# Fitting a nanobody to an SCP2 domain-containing protein

How do you cover exposed hydrophobic side chains when polar and charged groups sit right beside them? This site on an SCP2 domain-containing protein poses that problem. Its mostly helical surface presents methionine, leucine and isoleucine among amides, lysines and arginine, so a binder must bury the greasy parts without leaving polar groups cut off from water and unpaired.

The target sequence: MDDDQLIAKLRARFDAEAAENVSAIYQFDLDDVEDYHMTIDHGSLDIQPGRHPDPSVTISSDTTTLMALVKKELNAMQALLTGKVKVKGDIGLASRLPKLFSRSSP

The starting nanobody: QVQLVESGGGLVQAGGSLRLSCVVSGSDLDNFDIGWYRQAPGKQRELVAAILKKGSPEYVDSVKGRFTISKDNAKKTVYLQMNSLKPEDTADYFCNLDDEESPDLNVWGQGTQVTVSS

The predicted pose of the binder on its target:
Amino acid sequence: MDDDQLIAKLRARFDAEAAENVSAIYQFDLDDVEDYHMTIDHGSLDIQPGRHPDPSVTISSDTTTLMALVKKELNAMQALLTGKVKVKGDIGLASRLPKLFSRSSP
Amino acid sequence: QVQLVESGGGLVQAGGSLRLSCVVSGSDLDNFDIGWYRQAPGKQRELVAAILKKGSPEYVDSVKGRFTISKDNAKKTVYLQMNSLKPEDTADYFCNLDDEESPDLNVWGQGTQVTVSS
């Protein structure tokens, strides 16, 4: 999918209540579109193109895999075991990603 | 609160075996995806073996056939049997429990050190 579709889907699924106790910067290194970084700060969400100089965690995948993880169509541990996703930094923050984007889209 | 304590690490010669244990308190194992991760000096922490609550054990290619993850629900203990150990297996090993249905239930232990000498 293209990056406009990716960002729109992430914003639609973001659960601000689930994110109330989160303060983190997620770097997404994507194979098929440009990279993005995402700042979550106590229930707020900011998504910007490019690379953050000091992310809390870096998640490397393609857009299809990232959305499958967010939608819980692909288990995170299984994705790590099969090499579909790579994680640098705080892997505990990476495992929280599907929980933060748990709203159902119409 | 859920707590994890790993044990069983140590120094072993290449080709040897170790069994790691992860004792869980404060919860049953049934509700979690369970993983063993490792972190070598200067490297990122990586998942090596997992038992998903809805699945059978799975492994990364580099440990398949050598490592076996298992659990004992009655003892609330997770195991990693490591056979045919190589110097590349030298790392801190961490047990992880994750409940994807609860945003606050991702629990780590303190780790146990495995050193494999050549």
């Amino acid at each position: 999918m293209d990056d406009d579709q990716l960002i729109a889907k992430l914003r639609a699924r973001f659960d601000a209540e689930a994110a109330e106790n989160v303060s983190a910067i997620y770097q997404f290194d994507l194979d098929d579109v440009e990279d993005y970084h995402m700042t979550i700060d106590h229930g707020s969400l900011d998504i910007q193109p490019g690379r953050h100089p000091d992310p809390s965690v870096t998640i490397s995948s393609d857009t299809t895999t990232l959305m499958a993880l967010v939608k819980k169509e692909l288990n995170a541990m299984q994705a790590l075991l099969t090499g579909k996703v790579k994680v640098k930094g705080d892997i505990g923050l990476a495992s929280r990603l599907p929980k933060l984007f748990s709203r159902s889209s119409p | 609160q859920v707590q994890l304590v790993e044990s069983g690490g140590g120094l072993v010669q290449a080709g040897g075996s170790l069994r790691l244990s992860c004792v869980v308190s404060g919860s049953d194992l049934d509700n979690f995806d369970i993983g063993w991760y490792r972190q070598a000096p200067g490297k990122q922490r990586e998942l090596v073996a997992a038992i998903l609550k809805k699945g059978s054990p799975e492994y990364v290619d580099s440990v398949k056939g050598r490592f076996t993850i298992s659990k004992d629900n009655a003892k609330k203990t997770v195991y990693l049997q490591m056979n045919s150990l190589k110097p590349e297996d030298t790392a801190d090993y961490f047990c992880n429990l994750d409940d994807e249905e609860s945003p606050d239930l991702n629990v780590w232990g303190q780790g146990t050190q495995v050193t494999v000498s050549s």

Nothing here is measured: the complexes are predicted, and every effect on binding is computed from their interfaces. Numbering is sequential along each chain and follows no antibody scheme.

At the start, the nanobody's L47, A50 and L52 gather around target M77, while framework residues Y37, R45 and W108 cover target I91. An acidic CDR3, the third binding loop, reaches target K72 and K99. Each mutant is built from the best nanobody so far, called the reference, and compared with it.

## I34M and D104F

What do methionine in CDR1 and phenylalanine in CDR3 do? Computed binding goes up, and this mutant becomes the reference.

The contacts do not explain why. Position 34 grazes target M77 before and after, and F104 finds no steady partner where D104 brushed target R96. Elsewhere, packing appears against target G89 and L81, while hydrogen bonds to target N75 and S95 disappear.

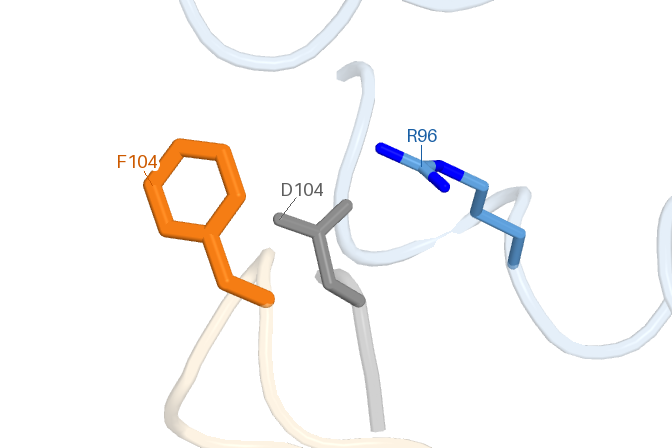
D104F beside target R96, with the old side chain in gray, the new one in orange and the target in blue. The close-ups each come from a single predicted structure, whose polar contacts are dashed; the text follows the consensus of the predictions, so the two can differ.

## E100K and S102A

Can CDR3 reverse a charge and drop a hydroxyl? The pair is predicted to be strongly deleterious.

E100 rested against target K72, whereas K100 makes a backbone hydrogen bond to it. Target K99 loses its backbone hydrogen bond from binder position 102 and its salt bridge with binder D98. Adding positive charge near these lysines is a plausible cost, though S102A may contribute.

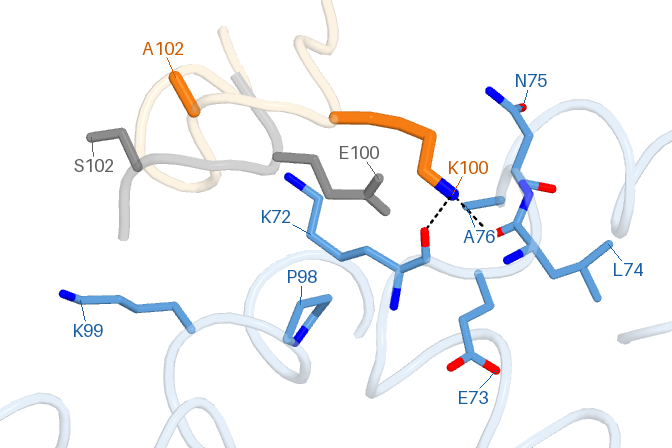
E100K and S102A among target residues including K72, N75 and K99.

## D33E, G35D and D99T

What about larger acidic residues in CDR1, plus threonine in CDR3? Computed binding goes down sharply, and the nanobody can no longer be placed reliably.

In the reference, D33 hydrogen-bonds to target N75 and lies against target M77, which G35 also skims. The D99 backbone bonds to target K99. Extra bulk and charge beside the methionine may be hard to accommodate, but no single mutation can be blamed.

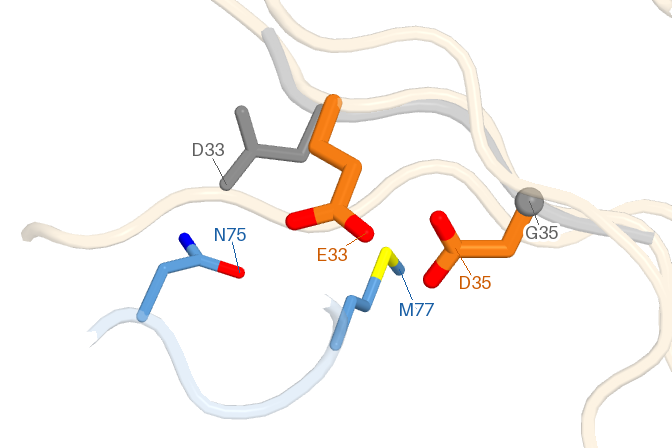
D33E and G35D near target N75 and M77, with the mutant laid onto the reference pose.

## D30S and F104D

Suppose CDR1 loses an aspartate and position 104 gets its own back? The result is predicted to be neutral, so the reference keeps D30 and F104.

Neither position holds a steady contact, before or after. Undoing D104F at no apparent cost hints that I34M mattered in the earlier gain, although D30S clouds that inference.

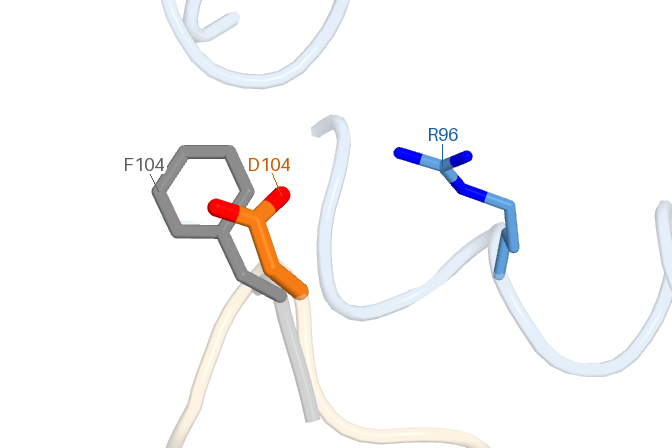
F104D shown with target R96.

## A50Y and Y59V

How does CDR2 respond to gaining one tyrosine and losing another? Computed binding drops a long way, leaving no trustworthy model of the complex.

The methyl group of A50 sat against target M77, while Y59 only brushed target L81. A tyrosine ring probably overfills the space at 50, although losing the ring at 59 could also unsettle the nanobody itself.

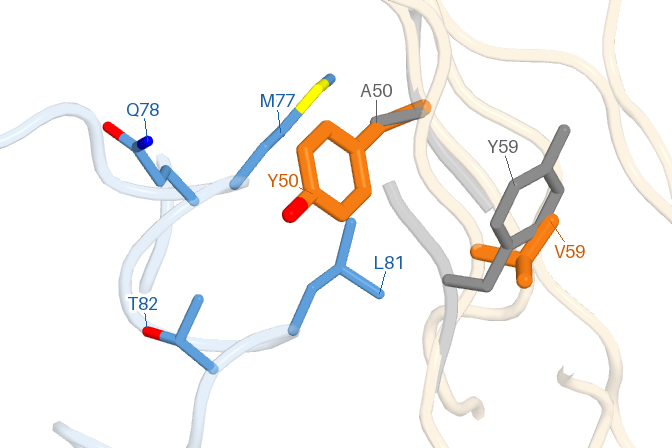
A50Y and Y59V laid onto the reference pose, beside target M77, Q78, L81 and T82.

## E100Y and L105W

Do large aromatics suit these CDR3 positions? Together they are predicted to be deleterious.

E100 leaned on target K72, but Y100 skims several residues without settling on any. W105 loses the backbone hydrogen bond that L105 made to target K99, and binder R45 comes away from target I91. Big rings generally pay off when buried, and neither appears to find a seat.

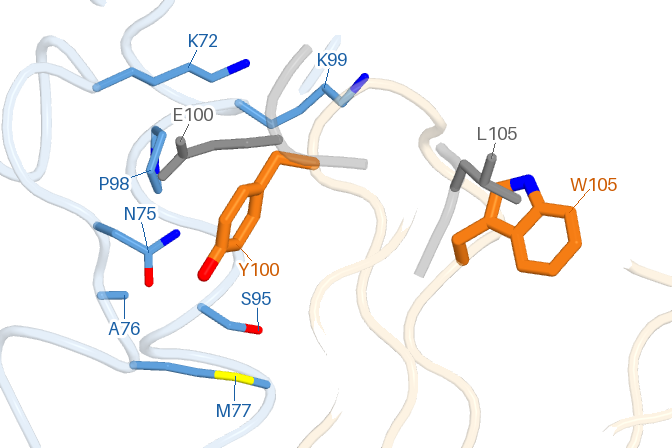
E100Y and L105W with target residues including K72, N75, S95 and K99.

## E58D and P103T

What follows from a shorter acid in CDR2 and a threonine for proline in CDR3? Computed binding goes down.

D58 still touches target L81 but gives up the hydrogen bond and packing that E58 had with target Q78. T103 loses the proline's light contacts, and neighboring S102 loses its backbone bond to target K99. Proline restricts backbone motion, so its removal may loosen the loop.

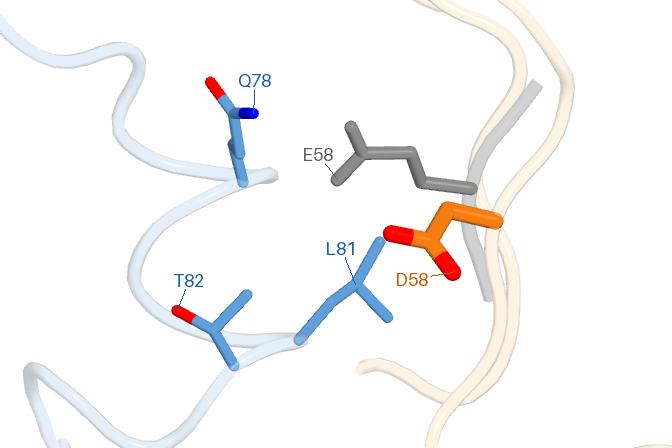
E58D beside target Q78, L81 and T82.

## E58V and D99G

Can valine and glycine stand in for two acids? This mutant is predicted to be deleterious.

V58 keeps contact with target L81 but cannot hydrogen-bond to target Q78 through its side chain. Target K99 loses the backbone bonds from binder positions 99, 102 and 105, along with the D98 salt bridge. Such widespread loss suggests that glycine's flexibility disturbs CDR3.

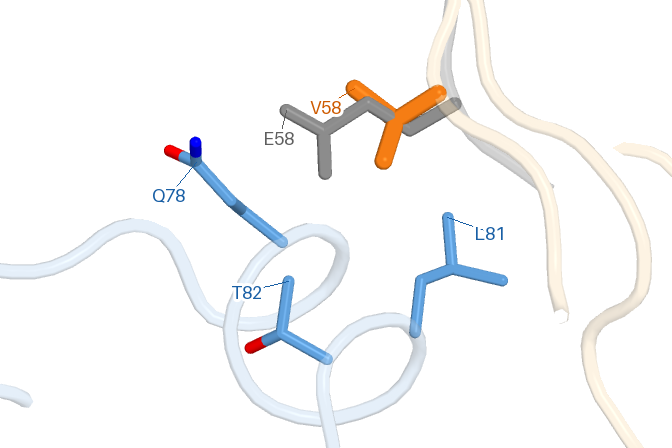
E58V with target Q78, L81 and T82.

## D33L and D99W

What if aspartates in CDR1 and CDR3 turn hydrophobic? Computed binding falls steeply, and no dependable binding orientation emerges.

Leucine cannot reproduce the side-chain hydrogen bond from D33 to target N75. D99 reached target K99 through its backbone, which a bulky tryptophan might displace. Either change could be responsible.

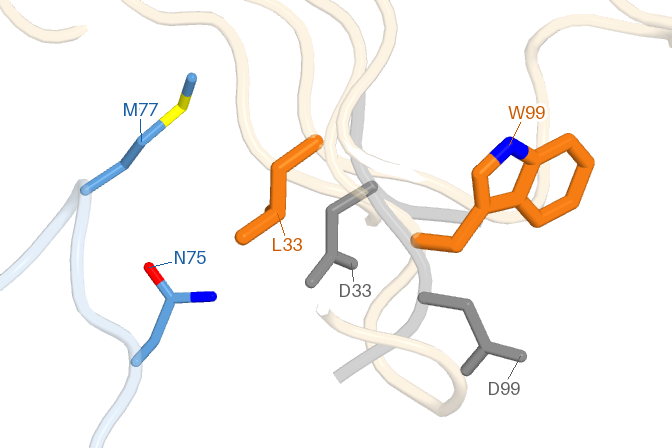
D33L and D99W shown with target N75 and M77.

## P103S and L105Y

How does CDR3 fare with serine and tyrosine here? Computed binding goes down, for reasons the local contacts do not reveal.

S103 grazes the same residues as the proline, and Y105 keeps the backbone bond to target K99. Farther off, binder Q44 and E58 lose packing against target G89 and L81, even as hydrogen bonds to target N75 and S95 return.

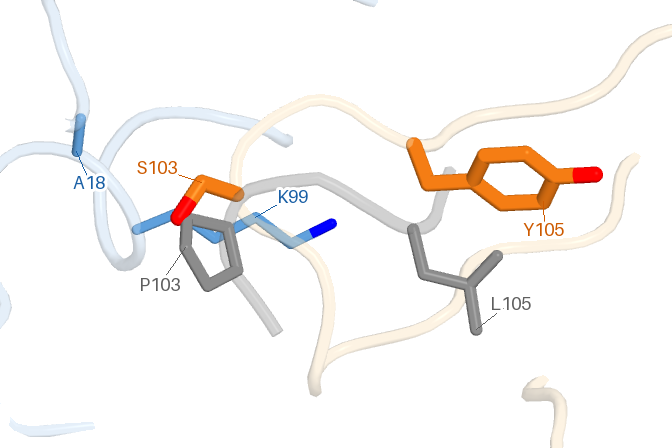
P103S and L105Y near target A18 and K99.

## A50L and L105Q

What happens when CDR2 gains a leucine and CDR3 trades one for glutamine? The combination is predicted to be highly deleterious, and the complex becomes too uncertain to interpret.

Leucine is a reasonable chemical partner for target M77, but it may not fit where A50 did. Q105 might also disturb the backbone bond that L105 made to target K99.

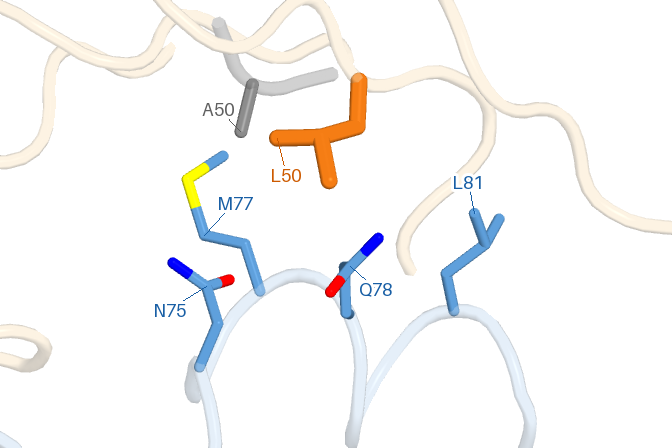
A50L facing target N75, M77, Q78 and L81.

## A50F and P103D

Does a flat ring at 50 work alongside an acid at 103? Computed binding goes far down, with no convincing placement of the nanobody.

A50 lay directly against target M77, whereas P103 made only glancing contacts. Tyrosine, leucine and phenylalanine at 50 all accompany large losses, which points to limited room, though each comes with another mutation.

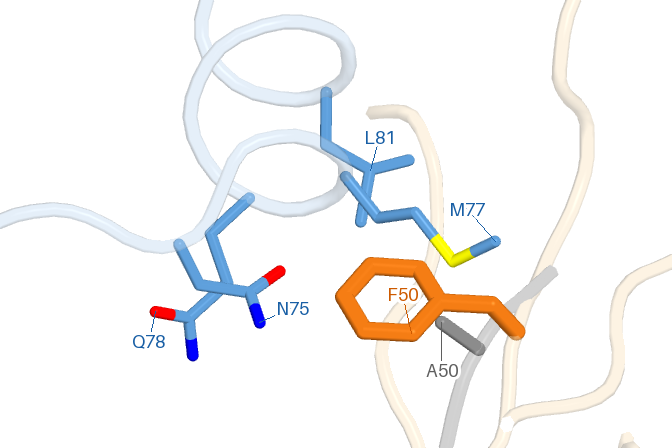
A50F amid target N75, M77, Q78 and L81.

## E100Q, E101D and N106F

What comes of neutralizing one CDR3 acid, shortening the next and placing a ring at 106? The set is predicted to be beneficial, and all three mutations join the reference.

N106 hardly reached target S95 and K99, but F106 lies across target G92, S95, R96 and K99. Glycine and serine leave a shallow stretch of helix that plausibly suits a flat ring. Q100 stays against target K72 and adds a hydrogen bond to target N75, while position 101 still only grazes that lysine. The ring is a tempting explanation, but this mutant does not isolate it.

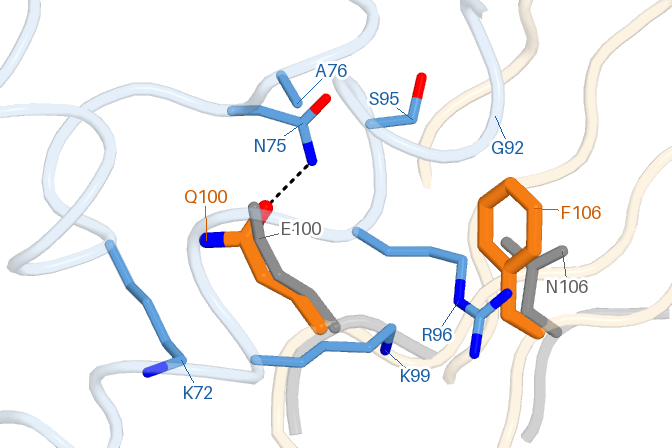
E100Q and N106F with target residues including K72, N75, G92, S95, R96 and K99.

## L52N and F106H

Can polar side chains of similar size replace this leucine and phenylalanine? Computed binding goes down heavily.

In CDR2, L52 covered target N75, M77 and Q78, whereas N52 holds no lasting contact. H106 retains only target G92 from the phenylalanine's footprint. Both replacements cost more to pull out of water, so similar shape is probably not enough.

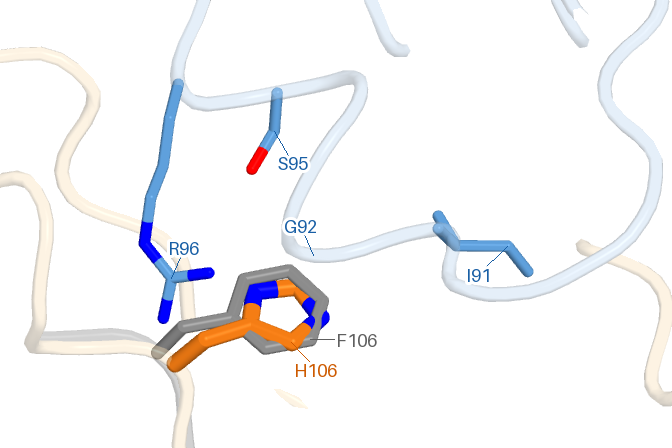
F106H near target I91, G92, S95 and R96, with the old binder laid onto the new pose.

## G35M and L105T

What do methionine at 35 and threonine at 105 bring? They are predicted to be severely deleterious, and no reliable complex results.

G35 sat at the fringe of target M77, and the L105 backbone bonded to target K99. With both charged and hydrophobic replacements at 35 appearing in large losses, space may be the issue. Threonine's branching could also alter the CDR3 backbone.

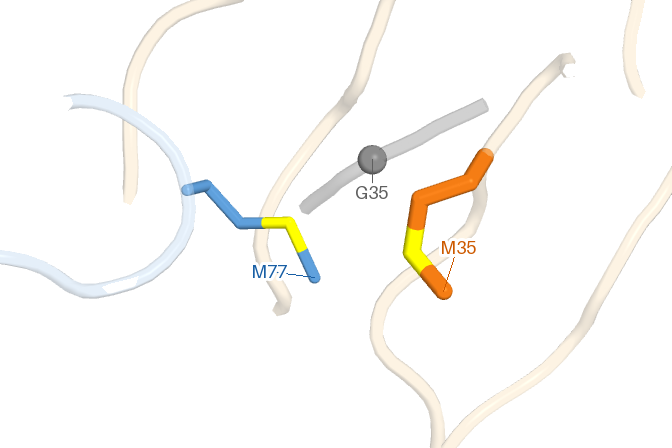
G35M next to target M77.

## N96Y and F106R

How about tyrosine at the base of CDR3 and arginine at 106? Computed binding takes a large step down.

Y96 presses against target M77, which N96 only brushed, but binder D33 loses its contact there. R106 hydrogen-bonds to target S95 and stays against it, yet abandons the ring's wider footprint. The salt bridge from binder D98 to target K99 also goes. Positive charge near target R96 and K99 may outweigh the new bonds.

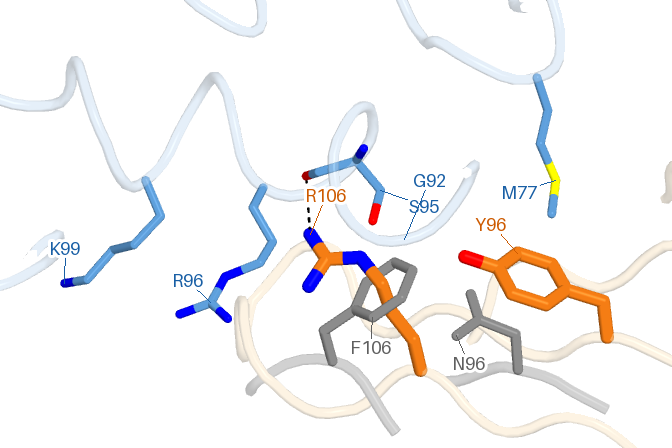
F106R and N96Y with target M77, G92, S95, R96 and K99.

## L52H, F104L and L105F

What if histidine enters CDR2 while two CDR3 neighbors swap identities? The prediction is strongly deleterious, with the nanobody's position unresolved.

In the reference, L52 lies on target N75, M77 and Q78, F104 now touches target A18, and L105 bonds through its backbone to target K99. As with L52N, a polar residue may cover the methionine poorly, but the swap could matter too.

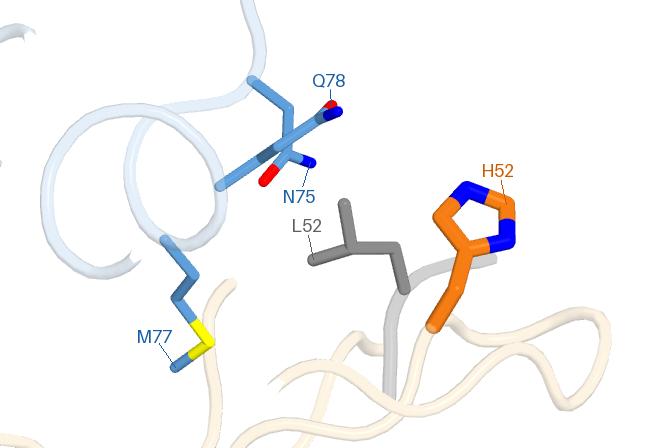
L52H beside target N75, M77 and Q78.

## E58D and Y59F

How does the shorter acid at 58 behave when its neighbor loses a hydroxyl? Computed binding goes up, and both mutations are carried forward.

D58 exchanges the glutamate's contacts with target Q78 for packing on target L81, which position 59 still only skims. In CDR3, D101 gains a salt bridge to target K72, and D98 and Q100 hydrogen-bond to target S95 in place of their links to target K99 and N75. These trades do not clearly explain the gain. E58D accompanied a loss when paired with P103T, so its companion mutation or the background appears to matter.

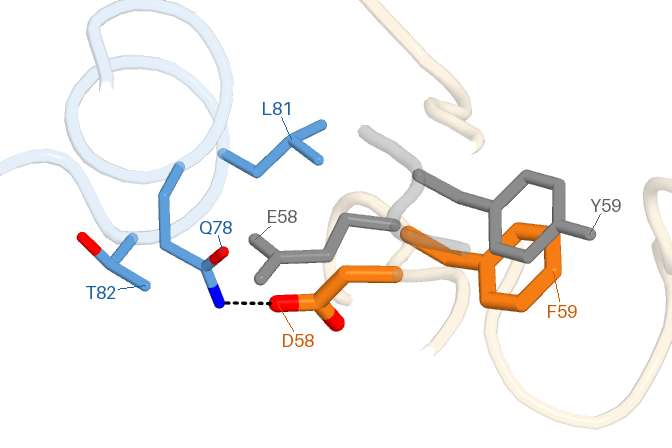
E58D and Y59F near target Q78, L81 and T82.

## A50I and L52E

Does CDR2 accept isoleucine at 50 with glutamate at 52? Computed binding goes down by a wide margin.

I50 reaches further than alanine, adding target Q78 and L81 to M77. E52, however, leaves that methionine and only grazes target N75 and Q78, and binder Q44 loses its hydrogen bond to target G89. Lost hydrophobic cover, crowding at 50 or both could be the cause.

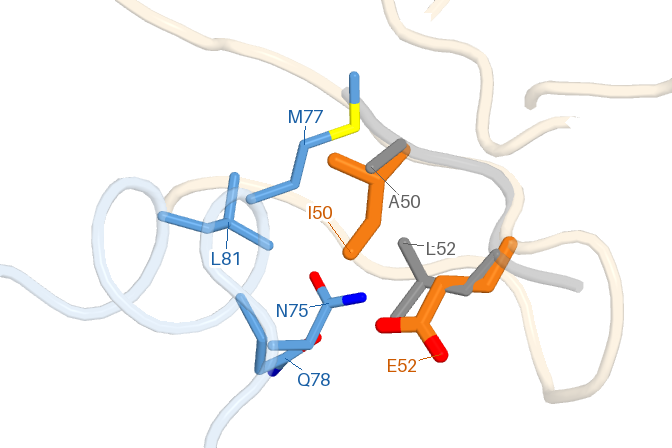
A50I and L52E facing target N75, M77, Q78 and L81.

## What this target wants

The best design overall carries I34M, E58D, Y59F, E100Q, E101D, D104F and N106F. Its computed binding is far better than the starting nanobody's, and its interface is predicted with confidence.

Its sequence: QVQLVESGGGLVQAGGSLRLSCVVSGSDLDNFDMGWYRQAPGKQRELVAAILKKGSPDFVDSVKGRFTISKDNAKKTVYLQMNSLKPEDTADYFCNLDDQDSPFLFVWGQGTQVTVSS

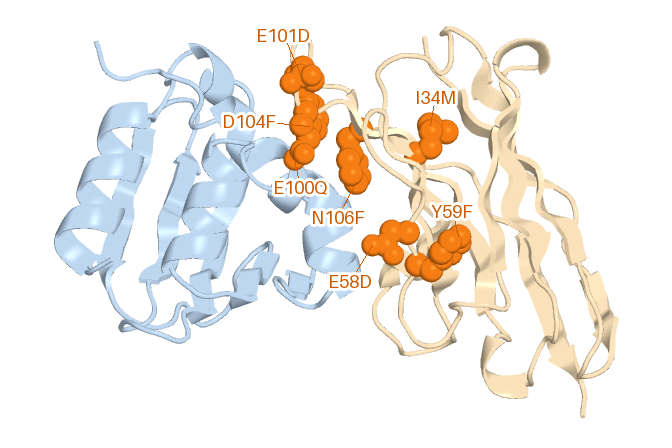
The final complex, with the target in pale blue, the binder in pale orange and side chains that differ from the start as orange spheres.

The predictions favor a close hydrophobic fit around target M77: leucines at binder positions 47 and 52, a small alanine at 50 and glycine at 35, with D33 hydrogen-bonding to target N75. Binder Y37, R45 and W108 cover target I91, and Q44 bonds to the backbone of target G89. These framework positions, like L47, are never varied, so their preferences remain untested.

In CDR3, the predictions favor phenylalanine at 106, which ends up on target I91, G92 and S95, with F104 against target S95 and R96. Polar residues complete the edge, with binder D98 and Q100 bonding to target S95 and binder D101 pairing with target K72.

They disfavor bulk at binder positions 35 and 50, polar replacements for L52 or F106, and positive charge near the target's lysines. Mutants that replace D33, D99, P103 or L105 also lose computed binding. Because every mutant combines several changes, these preferences are inferences from recurring patterns.